# Substitutions in an antibody Fv modelled against a ketosteroid isomerase-related protein

The target is a ketosteroid isomerase-related protein from Pseudomonadota: MSTEANVAVARQFYDCFSAGDLEGVMATMSEDARFRVPGKPDEFGSAGWYDKAKIRRLFELMISRLKNGLRMEVLSVLADGDRVALEVASDGELENGRRYNNEYFVLFTIANGKIKEVREYNDTLHAYKTWIED

The starting Fv, numbered sequentially along each chain, is: VH: QVQLVESGGGLIQPGGSLRLSCAASGFTIRGFYMSWVRQAPGKGLEWVSVILFNGDTNYADSVKGRFTISRDNSKNTLYLQMNSLRAEDTAVYYCARAKFLPSTIEYWGQGTLVTVSS VL: QSALTQPPSASGSPGQSVTISCTGTSSDIGAYDYVSWYQQHPGKAPKLMIYEVSKRPSGVPDRFSGSKSGNTASLTVSGLQAEDEADYYCSSVSSDWTSVVFGGGTKLTVL

Computed backbone of the complex, before any changes:
Amino acid sequence: MSTEANVAVARQFYDCFSAGDLEGVMATMSEDARFRVPGKPDEFGSAGWYDKAKIRRLFELMISRLKNGLRMEVLSVLADGDRVALEVASDGELENGRRYNNEYFVLFTIANGKIKEVREYNDTLHAYKTWIED
Amino acid sequence: QVQLVESGGGLIQPGGSLRLSCAASGFTIRGFYMSWVRQAPGKGLEWVSVILFNGDTNYADSVKGRFTISRDNSKNTLYLQMNSLRAEDTAVYYCARAKFLPSTIEYWGQGTLVTVSS
Amino acid sequence: QSALTQPPSASGSPGQSVTISCTGTSSDIGAYDYVSWYQQHPGKAPKLMIYEVSKRPSGVPDRFSGSKSGNTASLTVSGLQAEDEADYYCSSVSSDWTSVVFGGGTKLTVL
């Protein structure tokens, strides 16, 4: 597929996320997809590599704690062949009143029009303070 | 070095209450799935309860309404409050740290024995 | 909560291979690759031997291997040694991912 088509797949992932369309998010991913959640596993128990079914569950748990979903805005794009890097900002409010407005740099690998691999990098301190800290 | 140390087991009469503690070291429990698993003498493993990193809890049907899992993040300690105890609750109770999936238990404590007998 | 079915016992001679089965349903083992296996020696806590069907934690010898087919997962212990004599339990996650189901356990005897 063209680089432009690969970028469109990666953008669709976040467009579906912002629309609250979890089925649409998952449909962008191949059945053998892997998703890396950032952090040190011994310090952040949610960190590590997830298969498609596990990452769906993580997204469900996150969404269950949000008042009105999570807006994901693509700020910039770098792409080469089957690799697409997106700079992303999130914004949402948890049921406990905390605001989650993280910043991400995310590397997608696209194969056959589907996301095969995601390496997410973000502000892990903000993630910890929002989702984990008392 | 990850360690889990259970305490609070003992002999109690049916209908009584007991609180188990699990002191964790080498990691911060808040960010992990934490579970209680029990094993009756001479029997197999039985899952009891889980607390997820987001604070959600779940319980085996056999203990639902009687047992409460909780944590004190300032003390890095997991608890199991056991009320309305029955003879069938007699078991060694293990504290457990799991990966994202509660079924994958990486670390186990050595257990604490609870005996429910008149 | 549903139970996973294991044979109550298995045996083999030193150097042989033994396979222990763990049968669930299309809603757990059949649906997902989230089977774990635990080894428990008498008087000791269980130890994780295999996770996610076939992955080994650091420090577990490669003579322990796991697989699944349909609704049945298998633990294979090759090159049996005396210290492999223990109880073995499988586990899976429930369909809602918030409960754990264990097998009934298999006592492995090394002859």

All structures and binding outcomes here are computed, and none has been tested by experiment.

## 1. VH L52E

VH Leu52, in CDR-H2, packs against target Leu61. In the model, L52E makes for a better binder than the starting Fv and becomes the incumbent, the design on which the next mutant is built. The glutamate forms a salt bridge with target Arg57, which probably outweighs losing the hydrophobic contact and a backbone hydrogen bond from VH Gly31 to target Gly45.

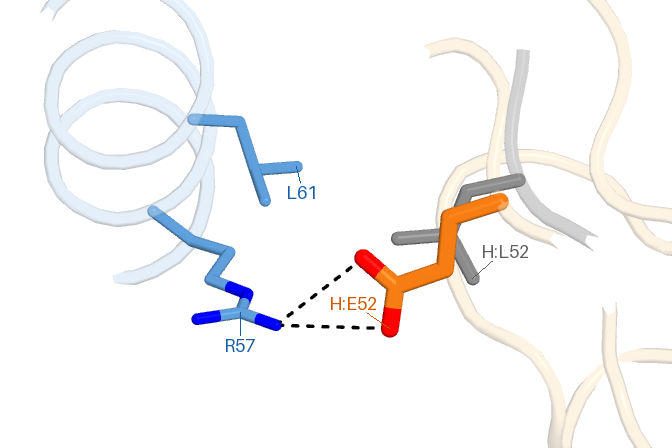
VH L52E near target Arg57 and Leu61, with the old side chain gray, the new one orange and target residues blue. In every panel, a dashed line is a polar contact in that particular model; the description keeps to bonds found in a majority of the models.

## 2. VH F32D

VH Phe32, in CDR-H1, rests on target Gly45. F32D is expected to leave affinity about intact, and the incumbent stays. The Fv adopts a different pose, in which the aspartate pairs with target Arg65. A new salt bridge need not bring a net gain.

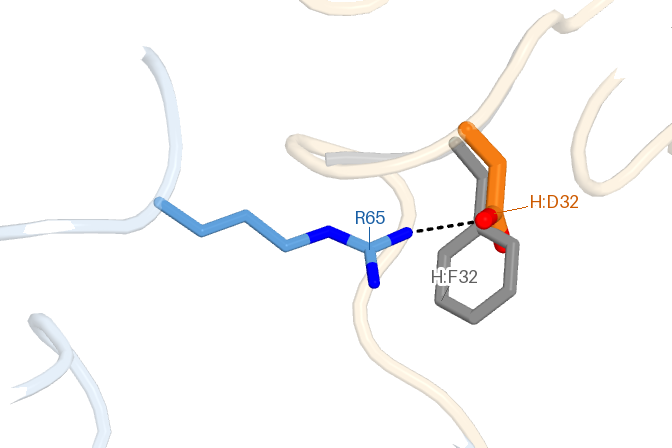
VH F32D and target Arg65, with the old binder laid onto the new pose.

## 3. VH R30Q+R97L+F100V+L101V

In CDR-H1, VH Arg30 lies against target Ile132. In CDR-H3, Arg97 has no steady target contact, Phe100 touches target Gly48, Tyr50 and Lys54, and Leu101 also meets Lys54. In silico, this mutant's affinity falls far below the incumbent's, and it is discarded. No reliable pose emerges. Two short valines may leave the loop unable to reach the target, but the four substitutions cannot be judged separately.

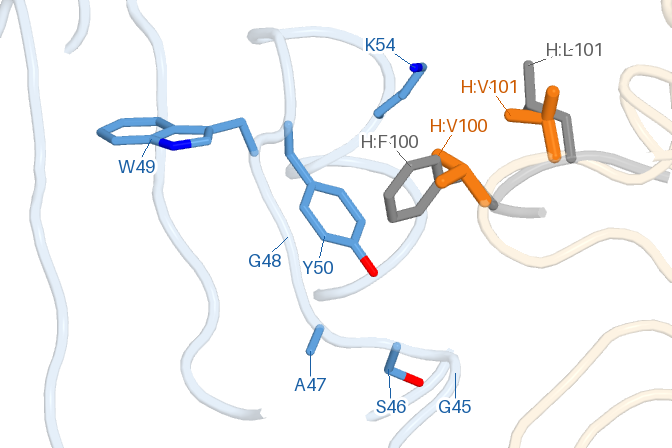
VH F100V+L101V, laid onto the earlier pose, beside target residues Gly45 to Tyr50 and Lys54.

## 4. VH F27A+R30L+F53A with VL E52Y

VH Phe27, in CDR-H1, makes no lasting target contact, Arg30 touches target Ile132, and Phe53, in CDR-H2, covers target Leu58 and Leu61. VL Glu52, in CDR-L2, pairs with target Lys54 but sits near the like-charged Asp51. These substitutions should make binding much weaker, so the incumbent stands. The model cannot place the Fv with confidence. Removing both an aromatic contact and a salt bridge is a plausible cause.

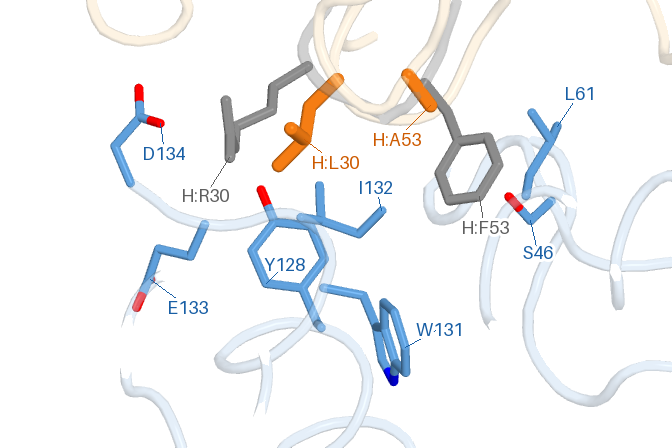
VH F53A+R30L, laid onto the earlier pose, near target Leu61, Tyr128, Trp131 and Ile132.

## 5. VL W97Y

VL Trp97, in CDR-L3, spans target Ala53, Lys54 and Arg57. Carrying W97Y, the Fv is probably a far weaker binder than the incumbent, which is retained. This one substitution leaves the pose uncertain. The broad indole likely covers the alanine and the aliphatic stems of the basic residues in a way tyrosine's smaller ring cannot.

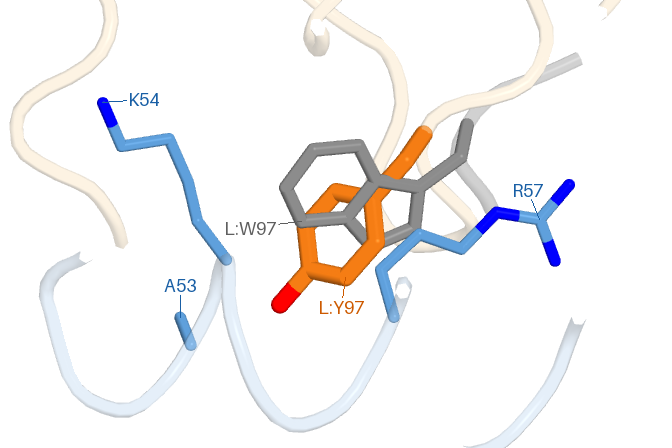
VL W97Y beside target Ala53, Lys54 and Arg57.

## 6. VH D56S+P102E

VH Asp56, in CDR-H2, forms a salt bridge with target Arg65, while Pro102, in CDR-H3, has no steady contact. The pair makes for a much better predicted binder and becomes the incumbent.

VH Ser56 only grazes target Arg65, but Glu102 lies along target Lys54 and pairs with its charge. VH Phe100 gains target Gly45 and Ser46, Phe53 moves from target Leu58 and Leu61 to Ile132, and Glu52 loses its salt bridge to target Arg57. The new ion pair may drive the gain, although neither substitution is tested alone.

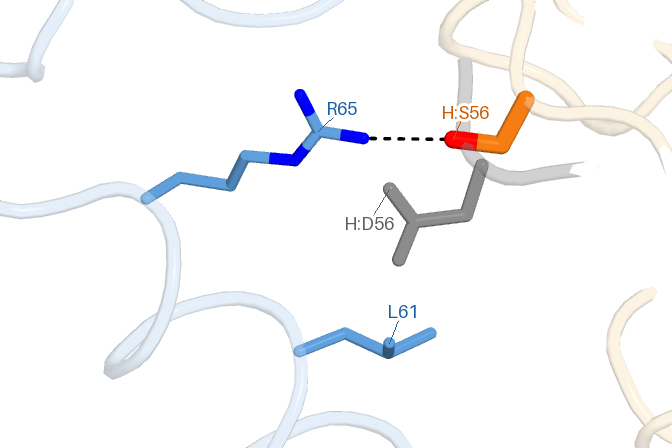
VH D56S near target Leu61 and Arg65.

## 7. VH F100H+L101Q with VL Y32M+W97F

VH Phe100 packs against target Gly45 and Ser46, with a backbone hydrogen bond to Lys54, and VH Leu101 contacts target Lys54, Arg57 and Leu58. VL Tyr32, in CDR-L1, touches target Ala53, and VL Trp97 covers Ala53, Lys54 and Arg57. The combination is expected to lower affinity sharply and is dropped. No dependable pose remains. Making CDR-H3 more polar and shrinking VL Trp97 again could each contribute.

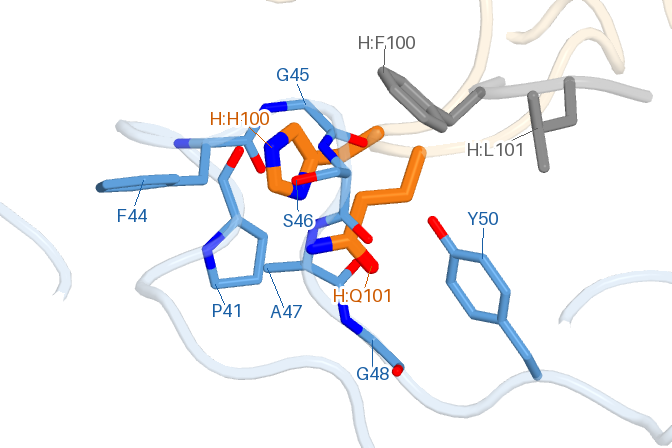
VH L101Q+F100H, laid onto the earlier pose, near target Pro41, Phe44 to Gly48, and Tyr50.

## 8. VH R30S

VH Arg30 lies against target Ile132 and forms a salt bridge with the terminal Asp134. In silico, the R30S mutant's affinity is on par with the incumbent's, and it is not adopted. Serine instead hydrogen-bonds to target Tyr128. Either this compensates, or a salt bridge to the chain's end contributes little.

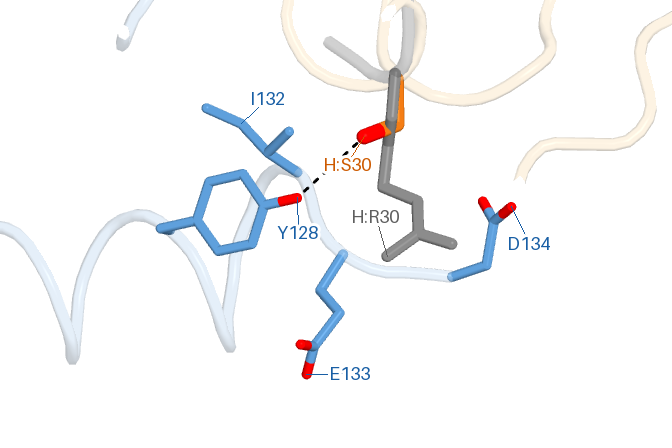
VH R30S near target Tyr128, Ile132, Glu133 and Asp134.

## 9. VH R30N

Asparagine now replaces the same VH Arg30, with its contacts to target Ile132 and Asp134. R30N should make binding much the same, leaving the incumbent in place. The asparagine packs against target Ile132 and hydrogen-bonds to its backbone. Together with R30S, this suggests that the positive charge is dispensable.

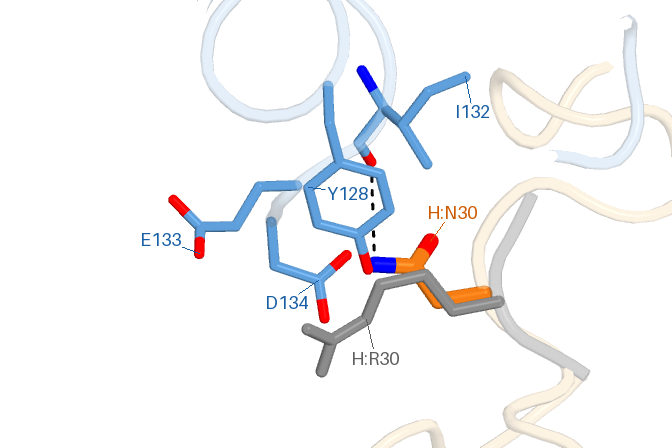
VH R30N near target Tyr128, Ile132, Glu133 and Asp134.

## 10. VH F32I

VH Phe32 now touches the target loop at Asp42, Phe44 and Gly45. Carrying F32I, the Fv is probably about as strong a binder as the incumbent, which stays. Isoleucine only brushes target Gly45, and VH Glu102 no longer packs along target Lys54. With aspartate also tolerated here, the ring appears to contribute little.

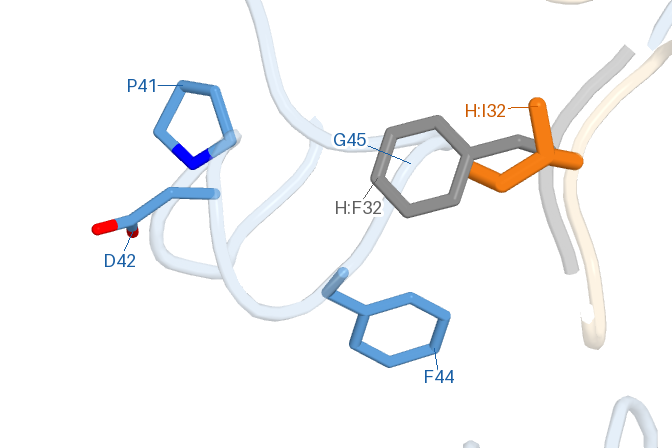
VH F32I near target Pro41, Asp42, Phe44 and Gly45.

## 11. VH N54S with VL Y34R

VH Asn54, in CDR-H2, contacts target Arg65. VL Tyr34, in CDR-L1, hydrogen-bonds to target Asp51 and packs against it and Lys54. The substitutions make for a far worse modelled binder and are rejected.

VH Ser54 scarcely reaches target Arg65, while VL Arg34 pairs with target Asp51. The VH Asn73 hydrogen bond to target Asp134 and the VL Tyr32 contact with target Ala53 disappear. A positive charge may be a poor substitute for a ring beside target Lys54, though N54S could share the blame.

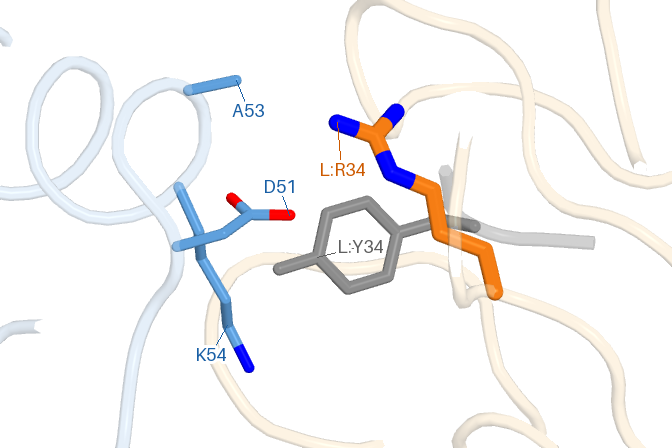
VL Y34R beside target Asp51, Ala53 and Lys54.

## 12. VH R30S+N54G+K99L+I105V

VH Arg30 contacts target Ile132 and Asp134, and Asn54 contacts target Arg65. VH Lys99 and Ile105, in CDR-H3, have no steady target contacts. The set is expected to raise affinity and becomes the incumbent.

VH Ser30 hydrogen-bonds to target Tyr128, and Gly54 makes a backbone-to-backbone hydrogen bond with target Ile132. VH Gly31 regains its bond to target Gly45, and Phe53 again reaches target Leu58 and Leu61. VH Glu102 loses its packing on target Lys54, while Leu99 and Val105 make no lasting contact. Glycine may let CDR-H2 settle closer. Since R30S alone is neutral, the gain probably involves the other substitutions, but none is isolated.

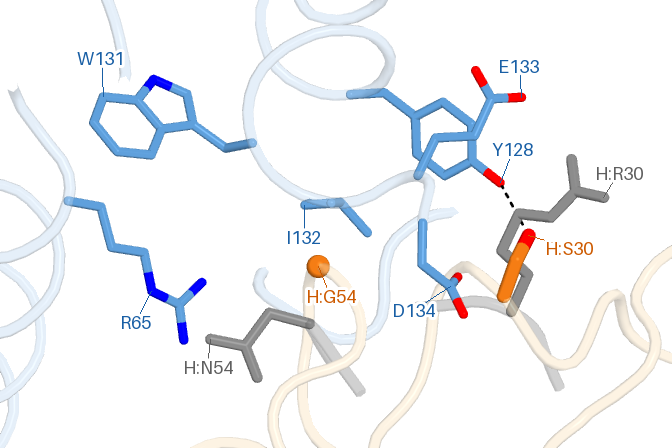
VH R30S+N54G near target Arg65, Tyr128 and Trp131 to Asp134.

## 13. VH F53W with VL Y34W

VH Phe53 packs against target Leu58, Leu61, Arg65 and Ile132. VL Tyr34 hydrogen-bonds to target Asp51 and touches Lys54. In silico, affinity declines steeply relative to the incumbent, which is kept.

VH Trp53 trades its packing on target Leu61 and Arg65 for Ser46 and Trp131. VL Trp34 contacts target Lys54 and Arg57 but loses Asp51. Although some new contacts form, VH Ser56 loses its hydrogen bond to target Arg65, and Phe100 loses target Gly45 and its backbone bond to Lys54. Either larger ring may push its neighbors out of register.

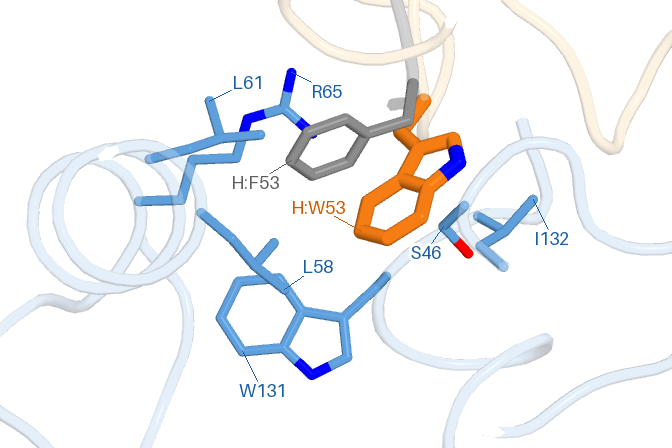
VH F53W among target Ser46, Leu58, Leu61, Arg65, Trp131 and Ile132.

## 14. VH F100Y

VH Phe100 packs against target Gly45, Ser46 and Ile132, and its backbone bonds to Lys54. F100Y should make binding weaker, and it is not carried forward. Tyrosine keeps target Ser46 and the backbone bond but loses Gly45 and Ile132, while VH Phe53 leaves target Leu58, Leu61 and Arg65. The added hydroxyl probably fits poorly in this snug site.

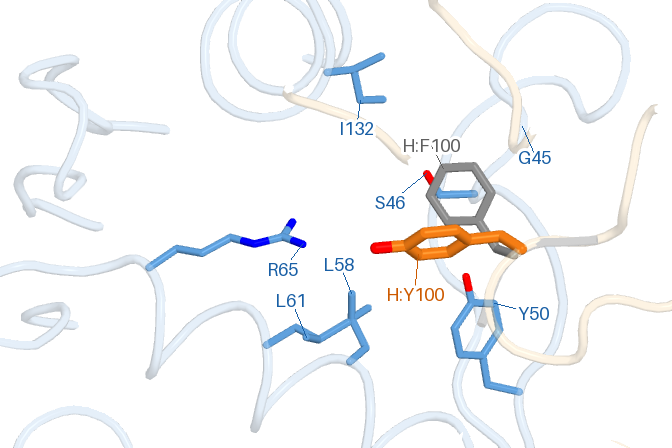
VH F100Y near target Gly45, Ser46, Tyr50, Leu58, Leu61, Arg65 and Ile132.

## 15. VH E102D

VH Glu102 forms a salt bridge with target Lys54. Carrying E102D, the Fv is probably little different a binder from the incumbent, which remains. Aspartate preserves the salt bridge, suggesting that either length of acid serves. VH Phe53 shifts off target Leu58, Leu61 and Arg65 here too, so that shift alone is unlikely to explain the F100Y result.

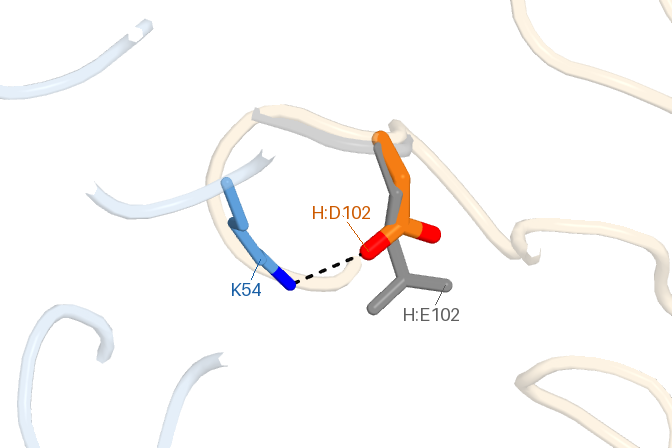
VH E102D beside target Lys54.

## What the target favors

The best design is mutant 12, which carries VH R30S+L52E+N54G+D56S+K99L+P102E+I105V and an unchanged VL. It has a confidently modelled interface and is predicted to bind far better than the starting Fv.

Its sequence is: VH: QVQLVESGGGLIQPGGSLRLSCAASGFTISGFYMSWVRQAPGKGLEWVSVIEFGGSTNYADSVKGRFTISRDNSKNTLYLQMNSLRAEDTAVYYCARALFLESTVEYWGQGTLVTVSS VL: QSALTQPPSASGSPGQSVTISCTGTSSDIGAYDYVSWYQQHPGKAPKLMIYEVSKRPSGVPDRFSGSKSGNTASLTVSGLQAEDEADYYCSSVSSDWTSVVFGGGTKLTVL

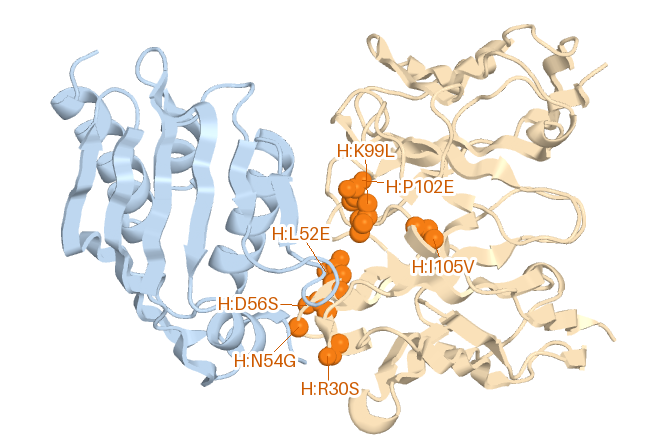
The final complex, with the target pale blue, the Fv pale orange and the substituted side chains as orange spheres.

The predictions favor a binder that surrounds target Lys54. VH Leu101, VL Tyr34 and VL Trp97 pack around it, and an acid at VH 102, either glutamate or aspartate, pairs with its charge. VL Tyr34 also hydrogen-bonds to target Asp51. The clearest preferences are tryptophan at VL 97, over target Ala53, Lys54 and Arg57, and phenylalanine at VH 100, against target Gly45, Ser46 and Ile132. Tyrosine is disfavored at both.

In CDR-H2, the predictions favor glutamate over leucine at VH 52, although its salt bridge does not persist. The best model has VH Phe53 on target Leu58, Leu61 and Ile132, with small residues at VH 54 and 56 hydrogen-bonding to target Ile132 and Arg65. VH 30 and 32 tolerate varied side chains.

Shrinking VH Phe100 and Leu101 or making them polar, resizing VH Phe53, and replacing VL Tyr34 are best avoided, though that evidence comes only from combined substitutions.